The target is the serine/threonine-protein kinase BtrW from Syntrophorhabdus.

Target sequence: MKIISTTVLPAKLEHLPTFIEAVTAAATHGGVDQKRLFNIELAMEEVLTNIMHYAYEGAEGDIRVVCRSDSQQWFTIEIIDNGKAFDMTAVPTPDLTGTLSERKIGGLGIHFVKTLTDNVLYRREGNRNILEMKISLVFSAVQ

Starting minibinder sequence: MEEILELYREARQLYIKSQSPELKQAYNRPMERLLAFLKTGDPELEKIVIEDFKYVIEEFKKELQ

Here is the predicted structure of the unmutated complex.
């Protein structure tokens, strides 16, 4: 897997467009098609805004986004923060039946990410949260 | 599709700023429908999603003024 791009900026909403532009440029060079670029933008919006709002609880901190490709099978986006441990992949999917009862409405972000990518994994390494999203480059394998 | 992305981006930024639990709940409907549209490609869902996002954007803007 070759690194195509690395972007490190403070975890602030003003930097969201810069992160997304870097990722979509890397994905284009990595061979991701136009529809998948749209999906990546949506997934990145959800993940980054979650981190920017919750990981540092008002304290200062950075987000590192690393894009890699093997140019054959996988394009990967690795998103790293040093904030509070938080596994967004473990957040329950909200009830989608549309009932009016008082239920949790949050958590749609991870449902989006899981639907829009081919795989998402979370790990905690020391004081780092690492979220990895994988997008297949193989035309017939993961559509 | 490009219109949906622009509306989504605007709605998301307003959602983050909102202090209204009711409007934040209302935001979930266009998100669910967007996901359904992305899964099916149904052009009727596309129209619905556009209308839903426009509605919640206006409601968020009223709240945040």
């Amino acid at each position: 897997m070759k690194i195509i791009s690395t972007t490190v900026l403070p975890a602030k909403l003003e930097h969201l467009p810069t992160f997304i532009e870097a990722v979509t440029a890397a994905a284009t060079h990595g061979g991701v098609d136009q529809k998948r670029l749209f999906n990546i933008e949506l997934a990145m919006e959800e993940v980054l805004t979650n981190i920017m709002h919750y990981a540092y609880e008002g304290a200062e901190g950075d987000i590192r986004v690393v894009c890699r490709s093997d140019s054959q099978q996988w394009f990967t986006i690795e998103i790293i923060d040093n904030g509070k441990a938080f596994d967004m992949t473990a957040v329950p999917t909200p009830d989608l039946t549309g009932t009016l009862s008082e239920r949790k409405i949050g958590g749609l972000g991870i449902h989006f990410v899981k639907t829009l990518t081919d795989n998402v994994l979370y790990r905690r390494e020391g004081n780092r949260n690492i979220l990895e999203m994988k997008i297949s480059l193989v035309f017939s394998a993961v559509q | 599709m490009e219109e949906i992305l622009e509306l989504y981006r605007e709605a998301r930024q307003l959602y983050i700023k909102s202090q209204s639990p009711e409007l934040k709940q209302a935001y979930n409907r266009p998100m669910e429908r967007l996901l359904a549209f992305l899964k099916t490609g149904d052009p009727e869902l596309e129209k619905i999603v556009i209308e839903d996002f426009k509605y919640v954007i206006e409601e968020f803007k009223k709240e945040l003024q």

All structures and binding effects here are computational predictions, not experimental measurements.

## Design 1

Is the A36->E/K39->A variant of the starting binder worth pursuing for binding?

Prediction: Not for binding; it is about unchanged. The starting binder has no reliable placement on the target, and neither new residue makes a lasting contact. The starting sequence remains the template, the best design so far.

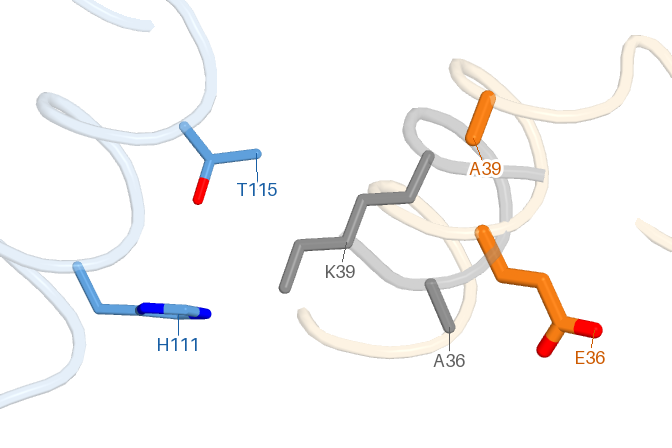
Binder mutations A36->E/K39->A near target H111 and T115, with old side chains gray, new ones orange and target residues blue. In every panel, a dashed line is a polar contact in that particular model; a bond that most other predictions lack is treated as absent in the text.

## Design 2

How does L5->K/Y8->F/I16->F change binding to the target?

Prediction: It boosts binding. On the binder's first helix, K5 lies against target F38 and forms a salt bridge with E41. Binder F8, lacking tyrosine's hydroxyl, meets target L42, E45 and F112, while binder F16 covers target T49, N50, H53 and Y54. No single mutation can take the credit, and all three enter the template.

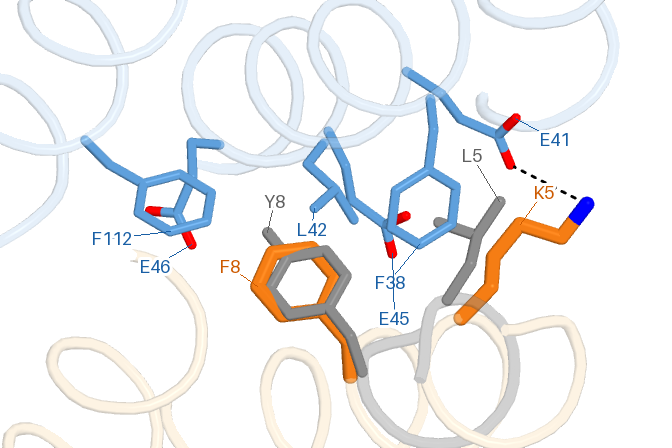
L5->K/Y8->F near target F38, E41, L42 and F112.

## Design 3

Does the F8->M variant lose or gain affinity relative to the template?

Prediction: Neither gain nor loss. Methionine touches the same target residues, L42, E45 and F112, suggesting that a flexible hydrophobic chain can replace the ring. The template keeps F8.

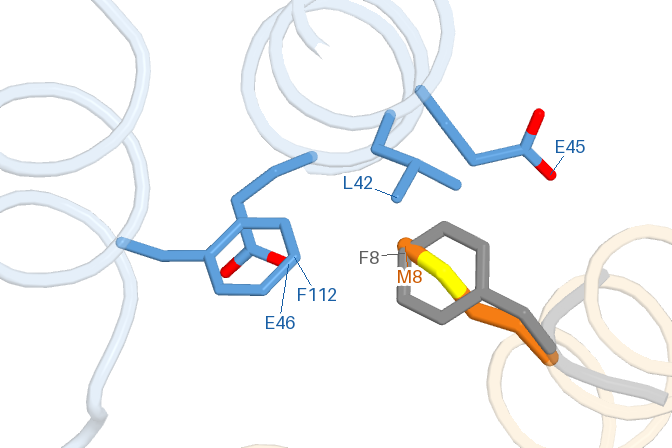
F8->M near target L42, E45 and F112.

## Design 4

Is binding gained or reduced with R12->H?

Prediction: Neither; it is about the same. Binder R12 forms a salt bridge with target E46 and hydrogen bonds with T49 and N50. Histidine hydrogen-bonds to E46 and still rests against T49, which apparently suffices. The template keeps R12.

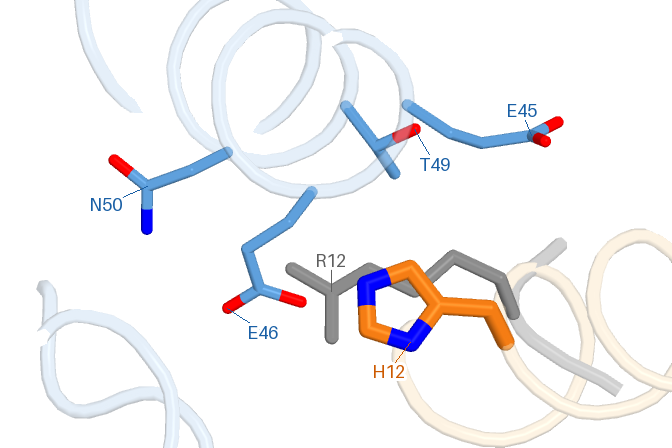
R12->H near target E46, T49 and N50.

## Design 5

Is the R9->E/F16->R/L35->E variant worth pursuing for binding?

Prediction: No, it binds far worse, with no reliable placement. Binder R9 pairs with target E41 and E45, which glutamate would probably repel. On the binder's second helix, L35 contacts target F112, T115 and L116, a largely nonpolar patch ill suited to a charge. Binder F16 loses its ring too, so the blame cannot be divided.

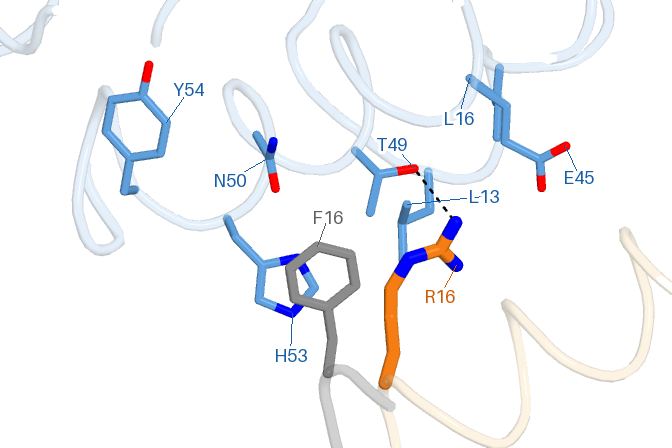
F16->R near target T49, N50, H53 and Y54.

## Design 6

How does F8->L/L38->E change binding to the target?

Prediction: It erodes binding, and the binder's position becomes uncertain. In the template, binder L38 leans against target F38. A charge beside that ring, a shorter side chain at binder position 8, or both may be responsible.

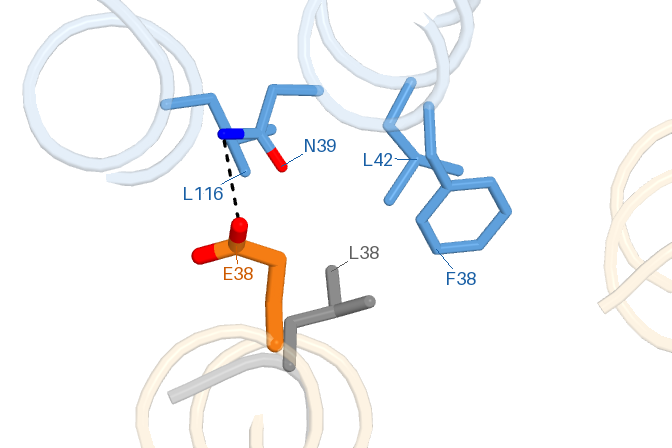
L38->E near target F38, N39, L42 and L116.

## Design 7

Does the R12->Y/F16->P/Y27->E variant lose or gain affinity?

Prediction: It loses affinity, and no dependable complex emerges. Tyrosine cannot reproduce binder R12's salt bridge to target E46, and proline may distort the binder's first helix. Binder Y27 has no stable target contact to lose.

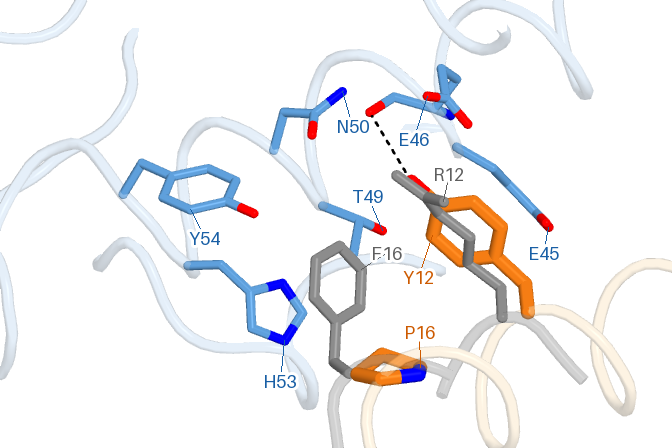
R12->Y/F16->P near target E46, T49, N50 and H53.

## Design 8

Is binding gained or reduced with R9->A/F16->N?

Prediction: Reduced, with no clear binding arrangement. Alanine removes binder R9's salt bridges to target E41 and E45, and asparagine may be too short to replace binder F16 against target H53 and Y54. Either could matter.

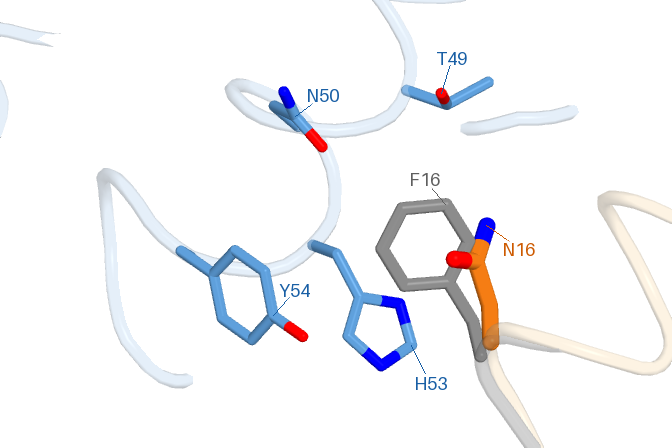
F16->N, overlaid on the template's pose, near target T49, N50, H53 and Y54.

## Design 9

Is the L38->A variant worth pursuing for binding?

Prediction: Yes, it binds far better. Where leucine presses against target F38, alanine only grazes target K35, F38, N39 and L116, and binder F37 now reaches target F38. Removing bulk probably lets the second helix settle more comfortably. A38 joins the template.

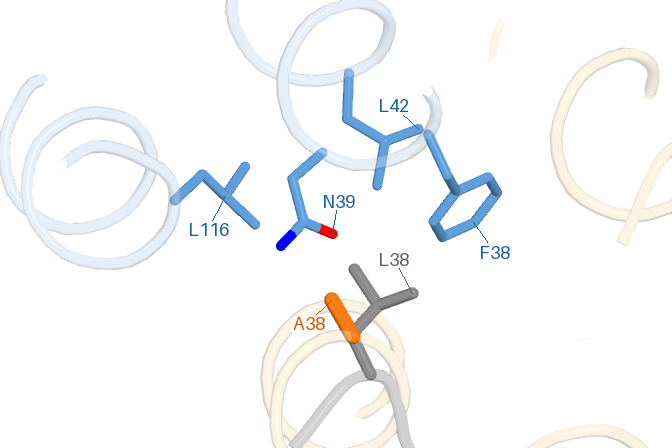
L38->A near target F38, N39, L42 and L116.

## Design 10

How does F8->L/K24->H/E32->I change binding to the target?

Prediction: It erodes binding severely. Binder L8 merely brushes target L42, the binder shifts, and its R12 loses hydrogen bonds to target T49 and N50 while gaining a salt bridge to E45. Binder K24 and E32 have only marginal contacts to begin with, making position 8 the likeliest cause.

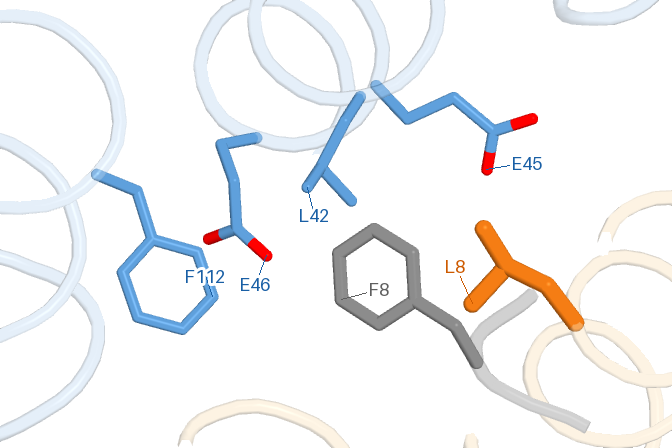
F8->L near target L42, E45 and F112.

## Design 11

Does the A38->F/K39->Y variant lose or gain affinity?

Prediction: It loses a great deal of affinity and cannot be placed reliably. A ring at binder position 38 probably crowds target F38 and its neighbors, consistent with the benefit of alanine there. Replacing binder K39, which touches target T115, may contribute.

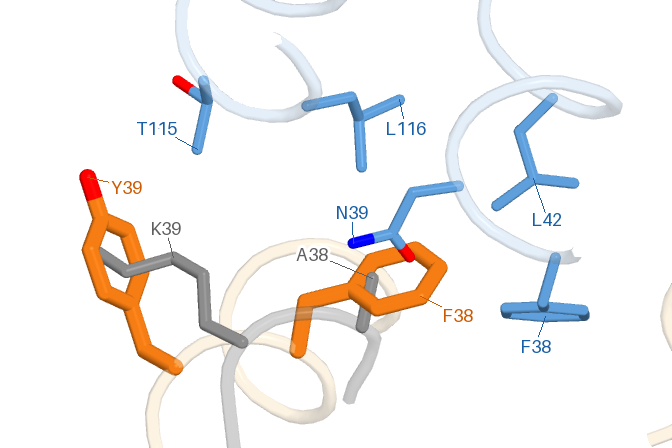
A38->F/K39->Y, overlaid on the template's pose, near target F38, N39, T115 and L116.

## Design 12

Is binding gained or reduced with M1->K/R33->K?

Prediction: Gained. Binder residue 1 touches target F38 both before and after, and binder residue 33 has no lasting contact in either form, so the contacts do not explain the result. Both lysines carry forward.

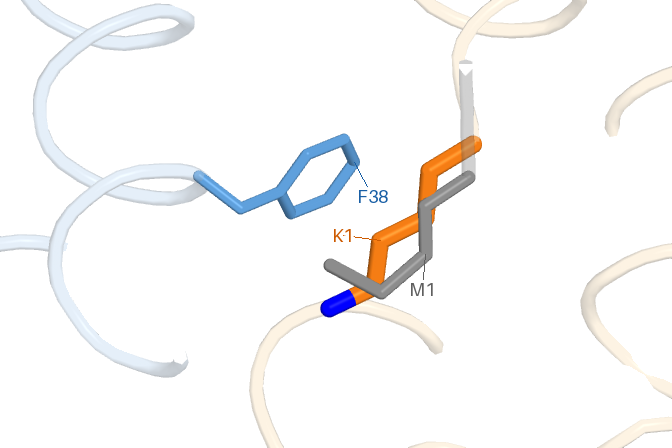
M1->K near target F38.

## Design 13

Is the I4->M/F8->L variant worth pursuing for binding?

Prediction: No, it binds far worse. Binder residue 4 only skims target F38 either way, but binder L8 keeps just target E45, losing L42 and F112. Branched leucine seems to lack the reach that phenylalanine and methionine have here.

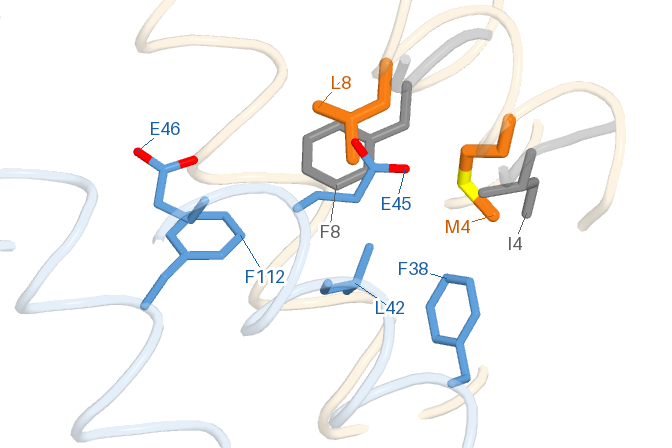
I4->M/F8->L near target F38, L42, E45 and F112.

## Design 14

How does F8->D/L35->T change binding to the target?

Prediction: It erodes binding. Binder D8 retains only target L42, and binder T35 keeps target F112 but loses T115 and L116. Binder R12 also gives up hydrogen bonds to target T49 and N50. Smaller, polar side chains probably cover this hydrophobic patch poorly.

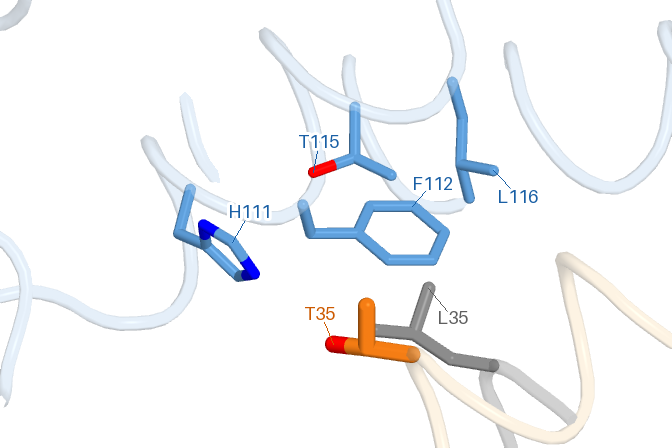
L35->T near target F112, T115 and L116.

## Design 15

Does the R12->K/R29->N/K39->A variant lose or gain affinity?

Prediction: It gains affinity. Binder K12 keeps the salt bridge to target E46 and the hydrogen bond to N50, though not the one to T49. Binder residue 29 has no stable contact either way, and binder A39 lets go of target T115, while binder A38 now rests on target F38. That closer fit may help, but no mutation is tested alone. All three enter the template.

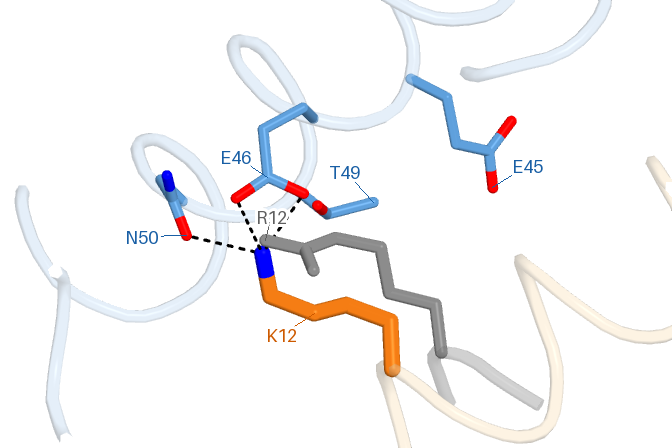
R12->K near target E46, T49 and N50.

## Design 16

Is binding gained or reduced with F16->Q?

Prediction: Neither; it is about unchanged. Glutamine loses target Y54 but stays against H53 and hydrogen-bonds to the T49 backbone. The polar bond may offset the lost ring contacts. The template keeps F16.

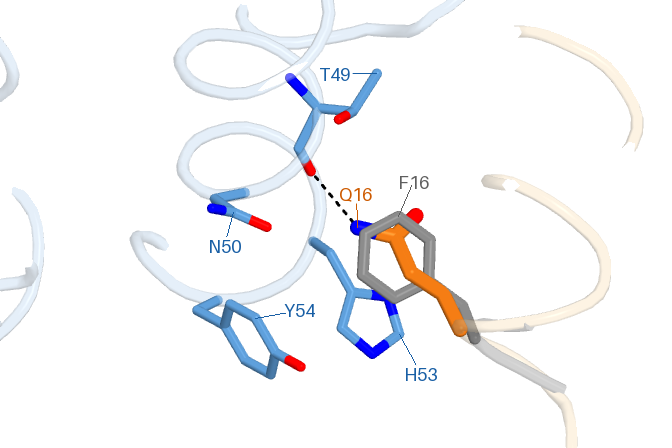
F16->Q near target T49, H53 and Y54.

## Design 17

Is the F8->M/K12->V/E32->A variant worth pursuing for binding?

Prediction: No, it binds far worse. Binder V12 touches target T49 but cannot bond with E46 or N50. Binder A32 scarcely reaches target L108, binder M8 loses target L42, and binder L34 and A38 leave target F38. Since F8->M alone is tolerated in an earlier template, the other mutations or the combination are likelier causes.

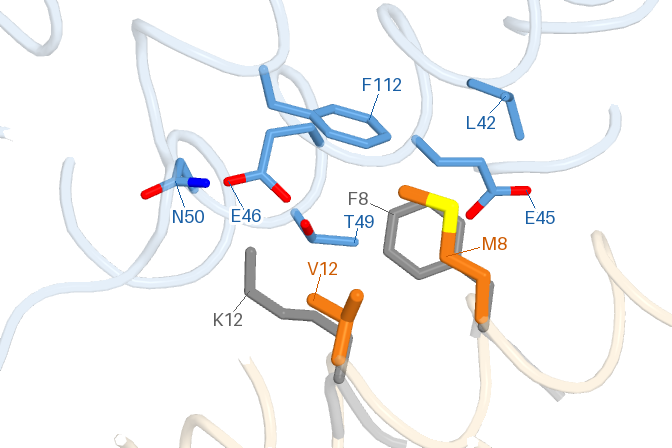
F8->M/K12->V near target L42, E46, N50 and F112.

## Design 18

How does K1->R/K5->L/L45->I change binding to the target?

Prediction: It erodes binding. Binder L5 still touches target F38 and E41 but cannot form the salt bridge. That loss is the most plausible cause, since binder R1 keeps its contact with target F38 and binder position 45, on the third helix, has no lasting contact.

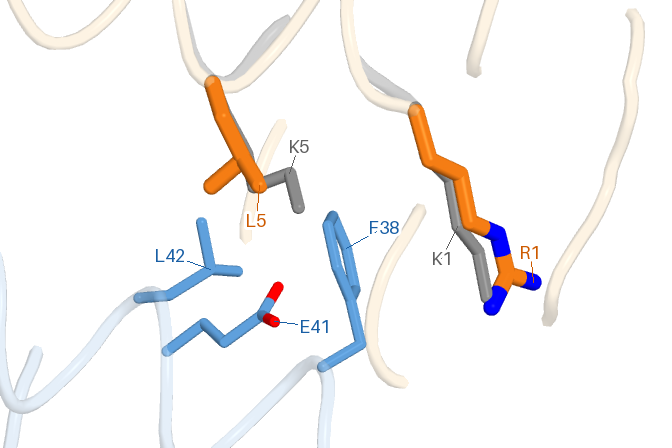
K1->R/K5->L near target F38, E41 and L42.

## Design 19

Does the R9->M/Q25->N/L34->F variant lose or gain affinity?

Prediction: It loses affinity sharply, with no dependable placement. Methionine removes binder R9's salt bridge to target E45, and phenylalanine may overfill the space binder L34 occupies against target F38, L42 and F112. Binder Q25 has no stable contact. These effects cannot be separated.

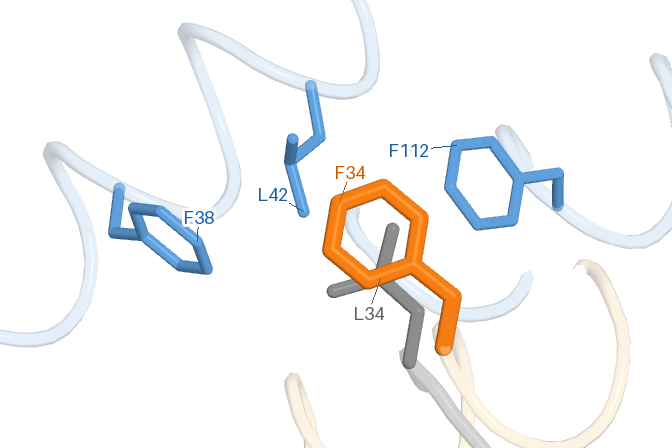
L34->F near target F38, L42 and F112.

## What the predictions favor

The best overall is design 15: KEEIKELFREAKQLYFKSQSPELKQAYNNPMEKLLAFAATGDPELEKIVIEDFKYVIEEFKKELQ

It carries M1->K/L5->K/Y8->F/R12->K/I16->F/R29->N/R33->K/L38->A/K39->A and is predicted to bind far better than the starting binder, with a confidently modelled interface.

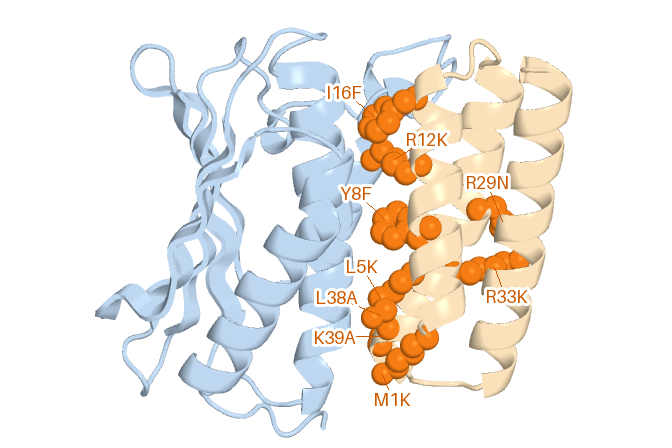
The final complex, with the target pale blue, the binder pale orange and side chains that differ from the start as orange spheres.

The predictions favor a hydrophobic core against target F38, L42, L108, F112 and L116, supplied by binder F8, M31, L34, L35 and F37. Binder position 8 suits phenylalanine, with methionine tolerated as a lone mutation. Binder position 38 does best small, and alanine there gives the clearest predicted gain from a single mutation.

Beside this core, they favor positive side chains at binder positions 5, 9 and 12, facing target E41, E45 and E46 respectively, although a hydrogen-bonding histidine also serves at 12. Binder position 16 accepts phenylalanine or glutamine against target T49 and H53.

The changes to avoid are inferred from combined mutations, so each is less certain. In the binder, they are leucine or aspartate at 8, a ring or negative charge at 38, polar residues at 35, extra bulk at 34, proline in the first helix, and loss of the charged or polar pairings with the target's glutamates.